# Side-chain swaps in a helical minibinder against RlpA

A loop tryptophan is the signature residue of this site on the endolytic peptidoglycan transglycosylase RlpA from Nitrobacteraceae. The site also includes several loop arginines, a proline, phenylalanines and neighbouring strands. The starting design, a 63-residue minibinder, meets this surface with two helices.

Target sequence: MRAAITRLSLVAAMLACEAAEAKPARKPLTSGYGVVSYYSHGNRVASGRRFDPHGMTAAHRWLPFGSRVRITRGRHSIVVIINDRGPFVRGRLFDLSLGAARAIGITTSGVANIHYEVLR

Starting binder sequence: MEEEERRIEREFLEMLREGVEKFLEYMRAAAGDEEMRRRLIAGFIYSVRKDIDNFLEKMRRAQ

Backbone model:
Amino acid sequence: MRAAITRLSLVAAMLACEAAEAKPARKPLTSGYGVVSYYSHGNRVASGRRFDPHGMTAAHRWLPFGSRVRITRGRHSIVVIINDRGPFVRGRLFDLSLGAARAIGITTSGVANIHYEVLR
Amino acid sequence: MEEEERRIEREFLEMLREGVEKFLEYMRAAAGDEEMRRRLIAGFIYSVRKDIDNFLEKMRRAQ
């Protein structure tokens, strides 16, 4: 009785663990590493909306507006919405809003190498 | 200067190469999602236009 219950519990735990690890059916569109910076001023973004420096947004050269991107640096992870274009300089992948930069901890350094995942 | 102009040209070509390679990666990842592909293409065209504009301005300043 106890051995059967223990084995059943182990299988249930393995299935629950596998289900938890498989909970995202959403594989990112793509992922990679890149350098980000941030900006805190401007009147409007390329999507035509008013720039909100306190939002969780970012600029990207060509990702569709409204794209969700998870950015990870060390133990910090955030999700930003693409609503602006640029940066148009080599070596930078995203420019974050000030709010996003604060949340990922790069306002002092000004730039950082990060891991990104473009979410579906 | 002529050397500065060659540097600007080389940098532009490398930026385009990197952009195309990344764009193709995203297009492959979006296989089967035609709406996403259309949006990616529109964004990439915009980026190429901005790169050309920046290149032309840099060349003008170098002359």

All structures and effects on binding described here are computed, not measured. Each trial alters the parent, the best design up to that point.

## 1. Glu11 to Asp and Tyr26 to Leu

With Glu11 to Asp and Tyr26 to Leu installed in helix 1, the design is predicted to be a better binder. Tyr26 lies against target Thr30, Trp62, Leu63 and Val118, whereas leucine keeps Thr30 and Trp62 and trades the others for Leu29. Asp11 grazes target Arg90, where glutamate has no steady contact. The smaller hydrophobe may fit better, though neither swap is tested alone. Both are carried forward.

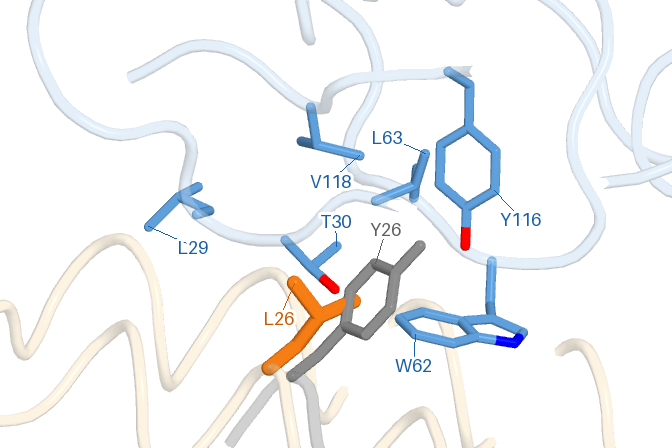
Tyr26 to Leu near target Leu29, Thr30, Trp62, Leu63 and Val118, with the old side chain gray, the new one orange and target residues blue. In every panel, a dashed line is a polar contact in that particular model; the text counts only contacts that most of the models share.

## 2. Glu18 to Met and Leu40 to His

When Glu18 to Met and Leu40 to His enter the binder, predicted affinity falls sharply. In the parent, Glu18 forms a salt bridge with target Arg90, and Leu40 on helix 2 rests on target Trp62 and Pro64. The variant cannot be placed reliably, perhaps because it both removes a charge pair and makes a hydrophobic contact more polar. The parent stays.

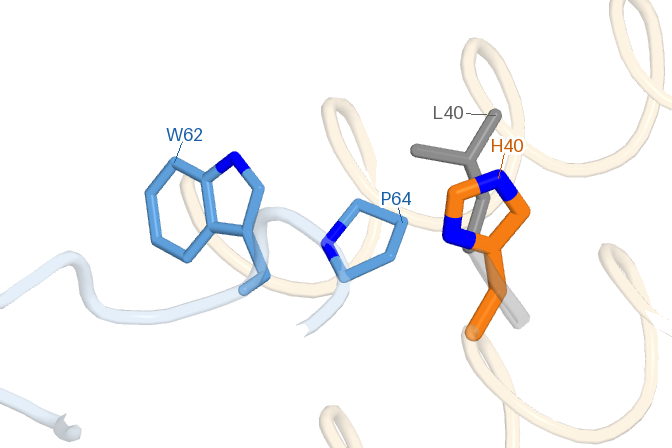
Leu40 to His beside target Trp62 and Pro64.

## 3. Arg39 to Asp and Leu40 to Met

The Arg39 to Asp and Leu40 to Met swaps are together about neutral for predicted affinity. Both helix 2 positions still touch target Pro64, but Asp39 lacks arginine's hydrogen bond to the target Phe65 backbone, and Met40 lacks leucine's contact with Trp62. Those interactions appear dispensable in this combination. The parent is retained.

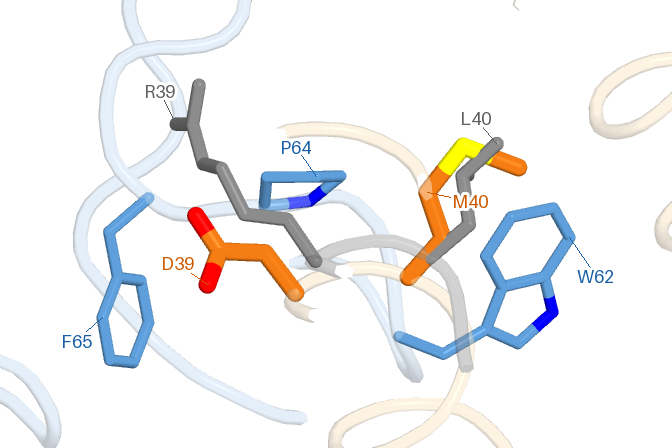
Arg39 to Asp and Leu40 to Met with target Trp62, Pro64 and Phe65.

## 4. Phe44 to Val

With Phe44 to Val in helix 2, the binder is expected to be weaker. Both side chains contact target Trp62, so no lost partner explains the result. A short, branched valine probably covers less of the indole than a phenyl ring does, and it is also less suited to a helix. Phe44 stays.

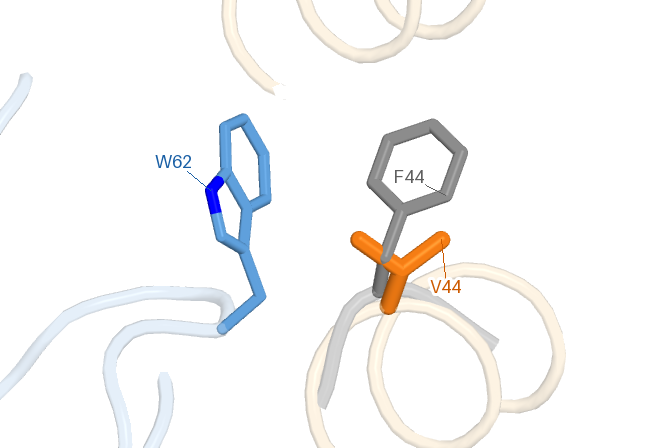
Phe44 to Val next to target Trp62.

## 5. Glu18 to Ile and Leu40 to Ile

When Glu18 to Ile and Leu40 to Ile are introduced, modelled affinity falls. The binder adopts a different pose: position 18 exchanges its salt bridge with target Arg90 for packing against Trp62, while position 40 leaves target Trp62 and Pro64 for Leu29. The new hydrophobic contacts apparently do not make up for the original arrangement, and neither swap is kept.

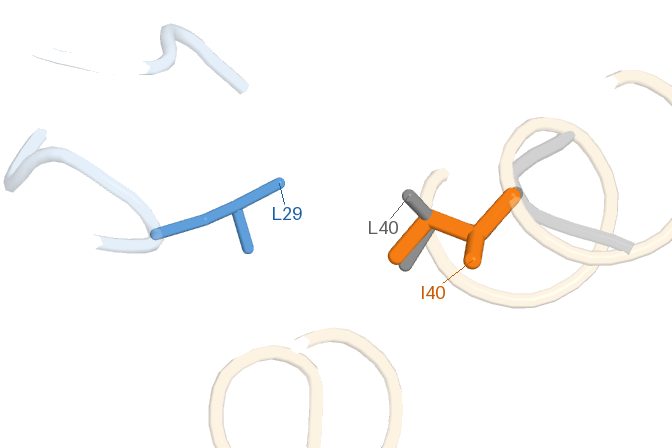
Leu40 to Ile near target Leu29, with the old binder laid onto the new pose.

## 6. Arg39 to Tyr

The Arg39 to Tyr swap greatly reduces predicted affinity. Arginine lies against target Pro64 and hydrogen bonds to the Phe65 backbone, while the tyrosine variant finds no dependable binding mode. Since Asp39 is tolerated alongside Met40 in trial 3, the bulky ring is a likelier cause than loss of the charge or hydrogen bond. Arg39 remains.

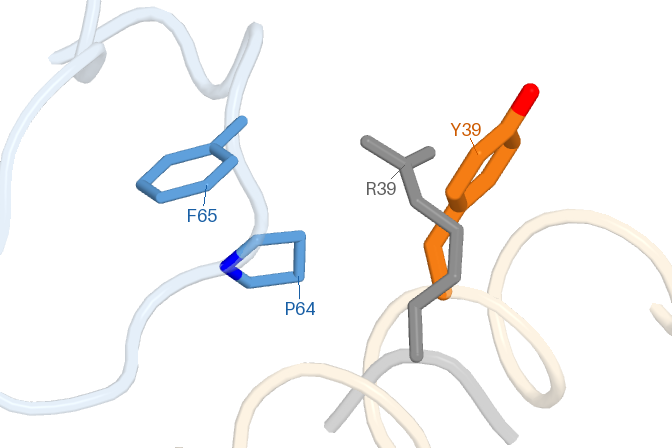
Arg39 to Tyr beside target Pro64 and Phe65.

## 7. Glu14 to Phe and Leu40 to Tyr

With Glu14 to Phe and Leu40 to Tyr in place, the design is predicted to be an inferior binder. The parent's Glu14, on helix 1, leans on target Arg90, and its Leu40 meets Trp62 and Pro64. The variant's placement is too uncertain to assign contacts. Crowding by either new ring is possible, and both swaps are dropped.

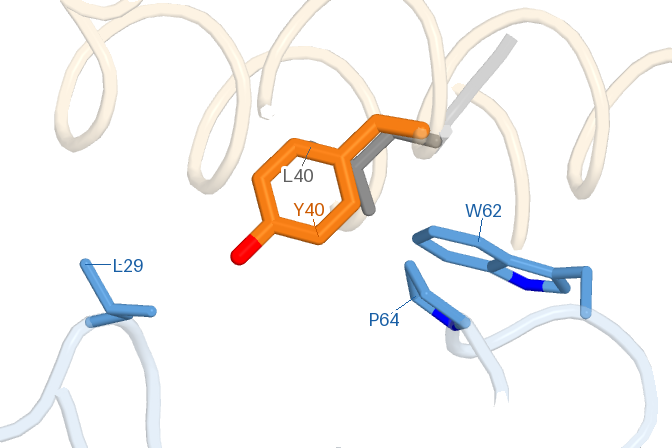
Leu40 to Tyr with target Leu29, Trp62 and Pro64.

## 8. Lys22 to Gln and Leu26 to Phe

When Lys22 to Gln and Leu26 to Phe go into helix 1, computed affinity declines. Position 22 still touches target Trp62. Phe26 gives up target Leu29 and regains Leu63 and Val118, reproducing the contacts of the original tyrosine. Elsewhere, binder Glu25 loses its hydrogen bond to target Thr30, and binder Tyr46 leaves Phe88. Together with trial 1, this suggests that leucine suits position 26 better than a ring, although both comparisons include another swap. The parent stands.

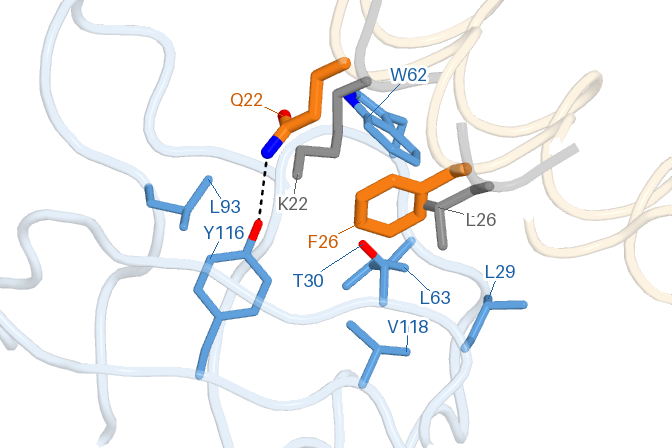
Leu26 to Phe and Lys22 to Gln among target Leu29, Thr30, Trp62, Leu63 and Val118.

## 9. Glu14 to Tyr and Lys22 to Glu

The Glu14 to Tyr and Lys22 to Glu swaps lower predicted affinity. Each position keeps its target partner, Arg90 and Trp62 respectively. Binder Met15 gains contact with target Val89, but the salt bridge from binder Glu18 to Arg90 disappears. That loss may contribute, as may the charge reversal at position 22. Neither swap is adopted.

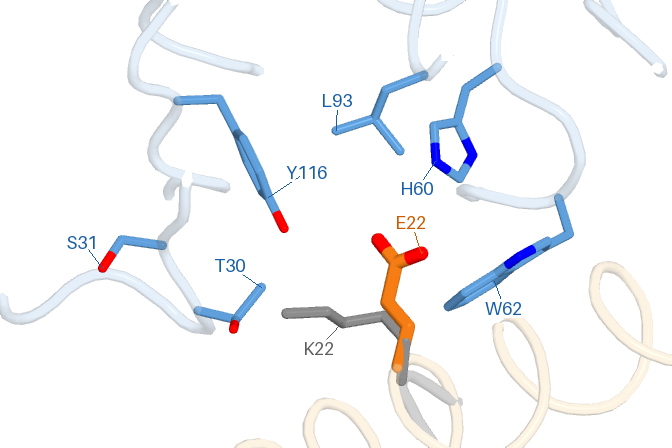
Lys22 to Glu near target Thr30, Ser31, Trp62 and Tyr116.

## 10. Glu25 to Arg and Ala29 to Trp

With Glu25 to Arg and Ala29 to Trp in helix 1, the binder is expected to be far weaker. In the parent, Glu25 hydrogen bonds to target Thr30, while Ala29 sits against Leu29 and makes a backbone hydrogen bond with Arg120. No trustworthy complex emerges for the variant. The larger side chains may prevent this close approach, and the parent is kept.

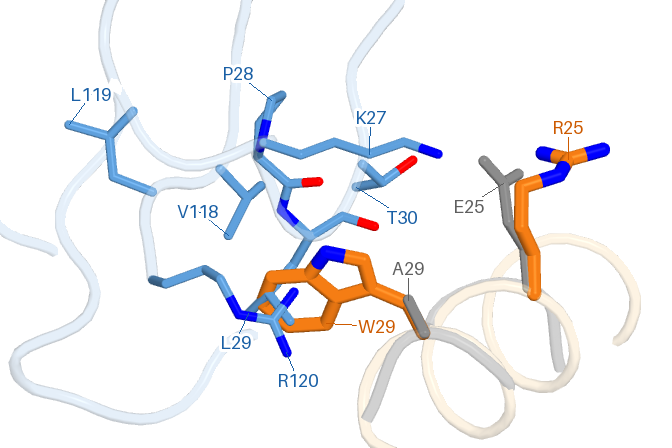
Ala29 to Trp and Glu25 to Arg near target Leu29, Thr30 and Arg120, with the variant laid onto the parent's pose.

## 11. Glu14 to Trp and Asn54 to Asp

When the binder takes Glu14 to Trp and Asn54 to Asp, predicted affinity drops. Trp14 still lies against target Arg90, while position 54 on helix 2 loses its light touch on Phe88. Binder Glu18 loses its salt bridge to Arg90, and binder Ser47 its packing against target Arg61. Every variant with a ring at position 14 has fared worse, though always with a second swap. The parent is unchanged.

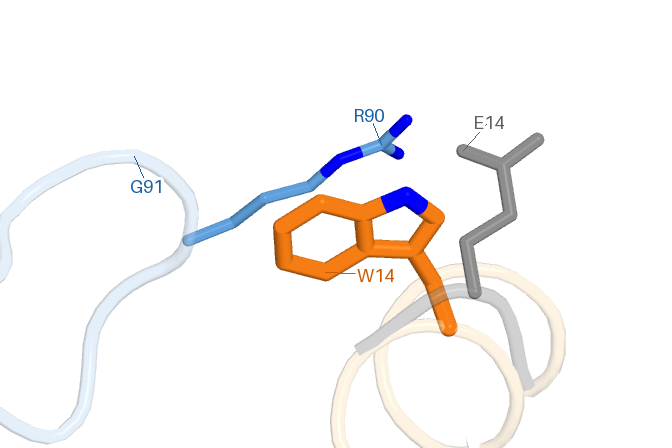
Glu14 to Trp beside target Arg90 and Gly91.

## 12. Arg6 to Glu and Gly43 to Asp

The Arg6 to Glu and Gly43 to Asp swaps severely reduce modelled affinity, leaving the binder without a well-defined position. In the parent, Arg6 on helix 1 has no steady target contact, whereas Gly43 on helix 2 skims target Arg61, Trp62 and Arg85. There may be no room for aspartate despite the nearby positive charges, although an effect of Glu6 cannot be excluded. Both swaps are discarded.

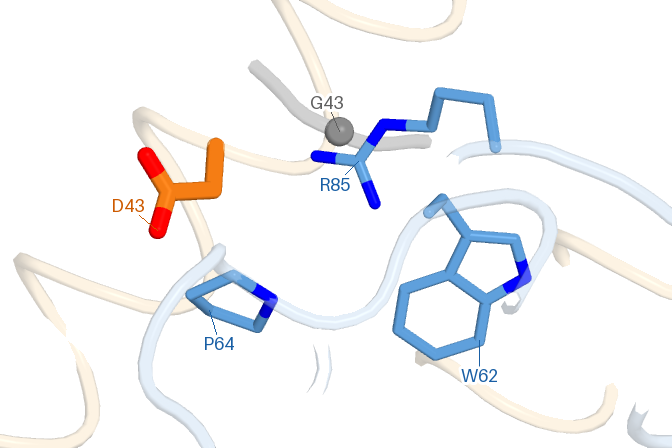
Gly43 to Asp with target Trp62, Pro64 and Arg85.

## 13. Gly19 to Asp

With Gly19 to Asp installed in helix 1, the design is predicted to be a far better binder. Glycine makes no steady contact, but aspartate forms a salt bridge with target Arg61 and rests against Trp62. Binder Lys22 also gains packing against target Thr30. The salt bridges from binder Glu18 to Arg90 and from binder Asp51 to Arg61 are lost, suggesting that a well-placed carboxylate near the tryptophan outweighs them. This variant becomes the parent.

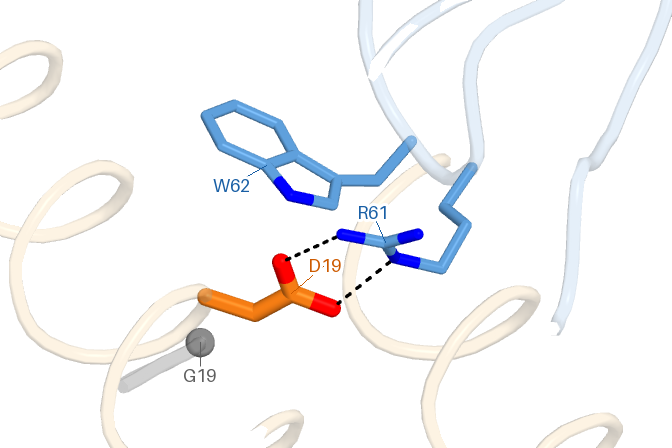
Gly19 to Asp next to target Arg61 and Trp62.

## 14. Glu25 to Leu

When Glu25 to Leu is put into the binder, predicted affinity falls. Glutamate touches and hydrogen bonds to target Thr30, whereas leucine finds no steady partner. Binder Lys22 also loses its packing and hydrogen bond with Thr30 and its hydrogen bond to the target Ser31 backbone. Glu25 plausibly holds this lysine, a helical turn away, within a small polar network. The glutamate stays.

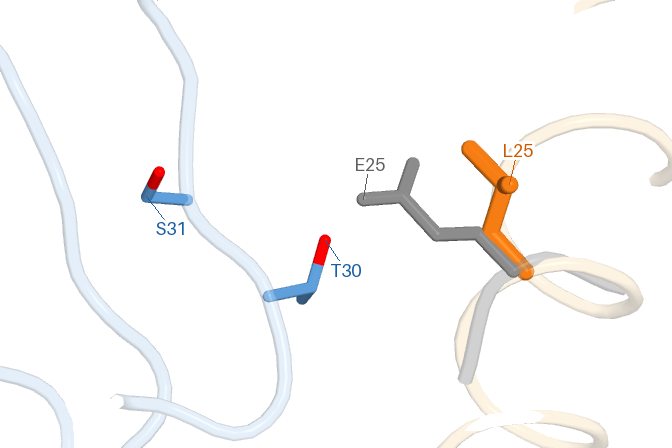
Glu25 to Leu beside target Thr30 and Ser31.

## 15. Ser47 to Gly and Asp51 to Thr

The Ser47 to Gly and Asp51 to Thr swaps in helix 2 enhance predicted affinity. Serine presses against target Arg61 and Trp62, while glycine only brushes these and Arg85. Thr51 settles against target Phe88, which aspartate merely grazes. Binder Ala29 regains its backbone hydrogen bond with target Arg120, and binder Met36 and Tyr46 reach Leu29 and Phe65 respectively. The Lys22 bond to target Ser31 and the Glu25 packing against Thr30 are lost. The pair may let the helices seat more comfortably, and both swaps are carried forward.

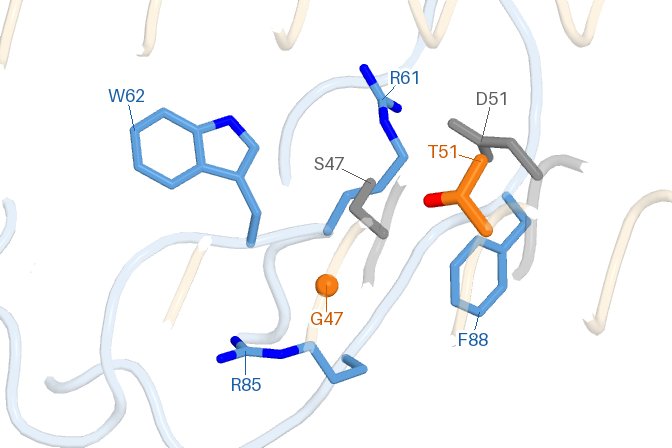
Ser47 to Gly and Asp51 to Thr with target Arg61, Trp62, Arg85 and Phe88.

## 16. Phe23 to Gln and Ala30 to Asn

With Phe23 to Gln and Ala30 to Asn in helix 1, the binder is expected to be poorer. Gln23 still contacts target Trp62, and Asn30 lightly touches Arg120 in addition to alanine's neighbour Leu29. Binder Asp19 gains a hydrogen bond to Trp62, but binder Leu40 leaves that ring, and Ala29 loses target Leu29 and Arg120. The polar replacements may loosen the surrounding hydrophobic packing. Neither is kept.

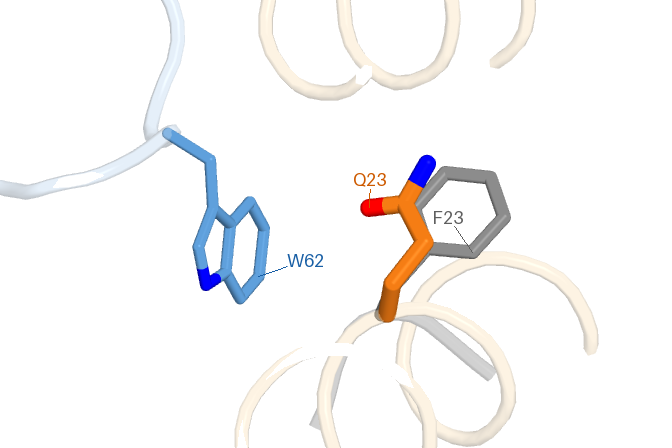
Phe23 to Gln beside target Trp62.

## What this target wants from a binder

The best design comes from trial 15 and is predicted to bind far better than the start, in a confidently modelled complex. It carries Glu11 to Asp, Gly19 to Asp, Tyr26 to Leu, Ser47 to Gly and Asp51 to Thr.

Final binder sequence: MEEEERRIERDFLEMLREDVEKFLELMRAAAGDEEMRRRLIAGFIYGVRKTIDNFLEKMRRAQ

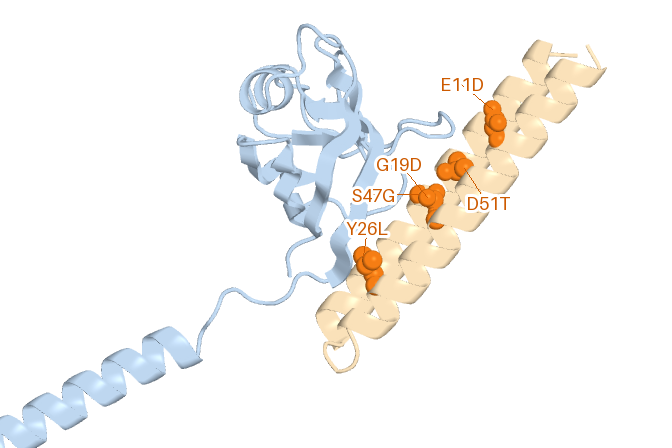
The final complex, with the target pale blue, the binder pale orange and side chains that differ from the start as orange spheres.

The predictions favor surrounding target Trp62 with hydrophobic side chains, here binder Phe23, Leu26, Leu40 and Phe44, and placing aspartate at position 19 to pair with target Arg61. They also favor glutamate at 25, which joins binder Lys22 in hydrogen bonding to target Thr30. Acids at 11 and 14 meet target Arg90, and binder Met15 lies along the same loop. On the evidence of paired swaps, small residues suit positions 29, 43 and 47, and threonine suits 51, beside target Phe88.

The predictions argue most directly against valine at binder position 44, tyrosine at 39 and leucine at 25. More tentatively, they disfavor rings at 14, 26, 29 and 40, a polar residue at 23, and aspartate at 43, even with target arginines close by.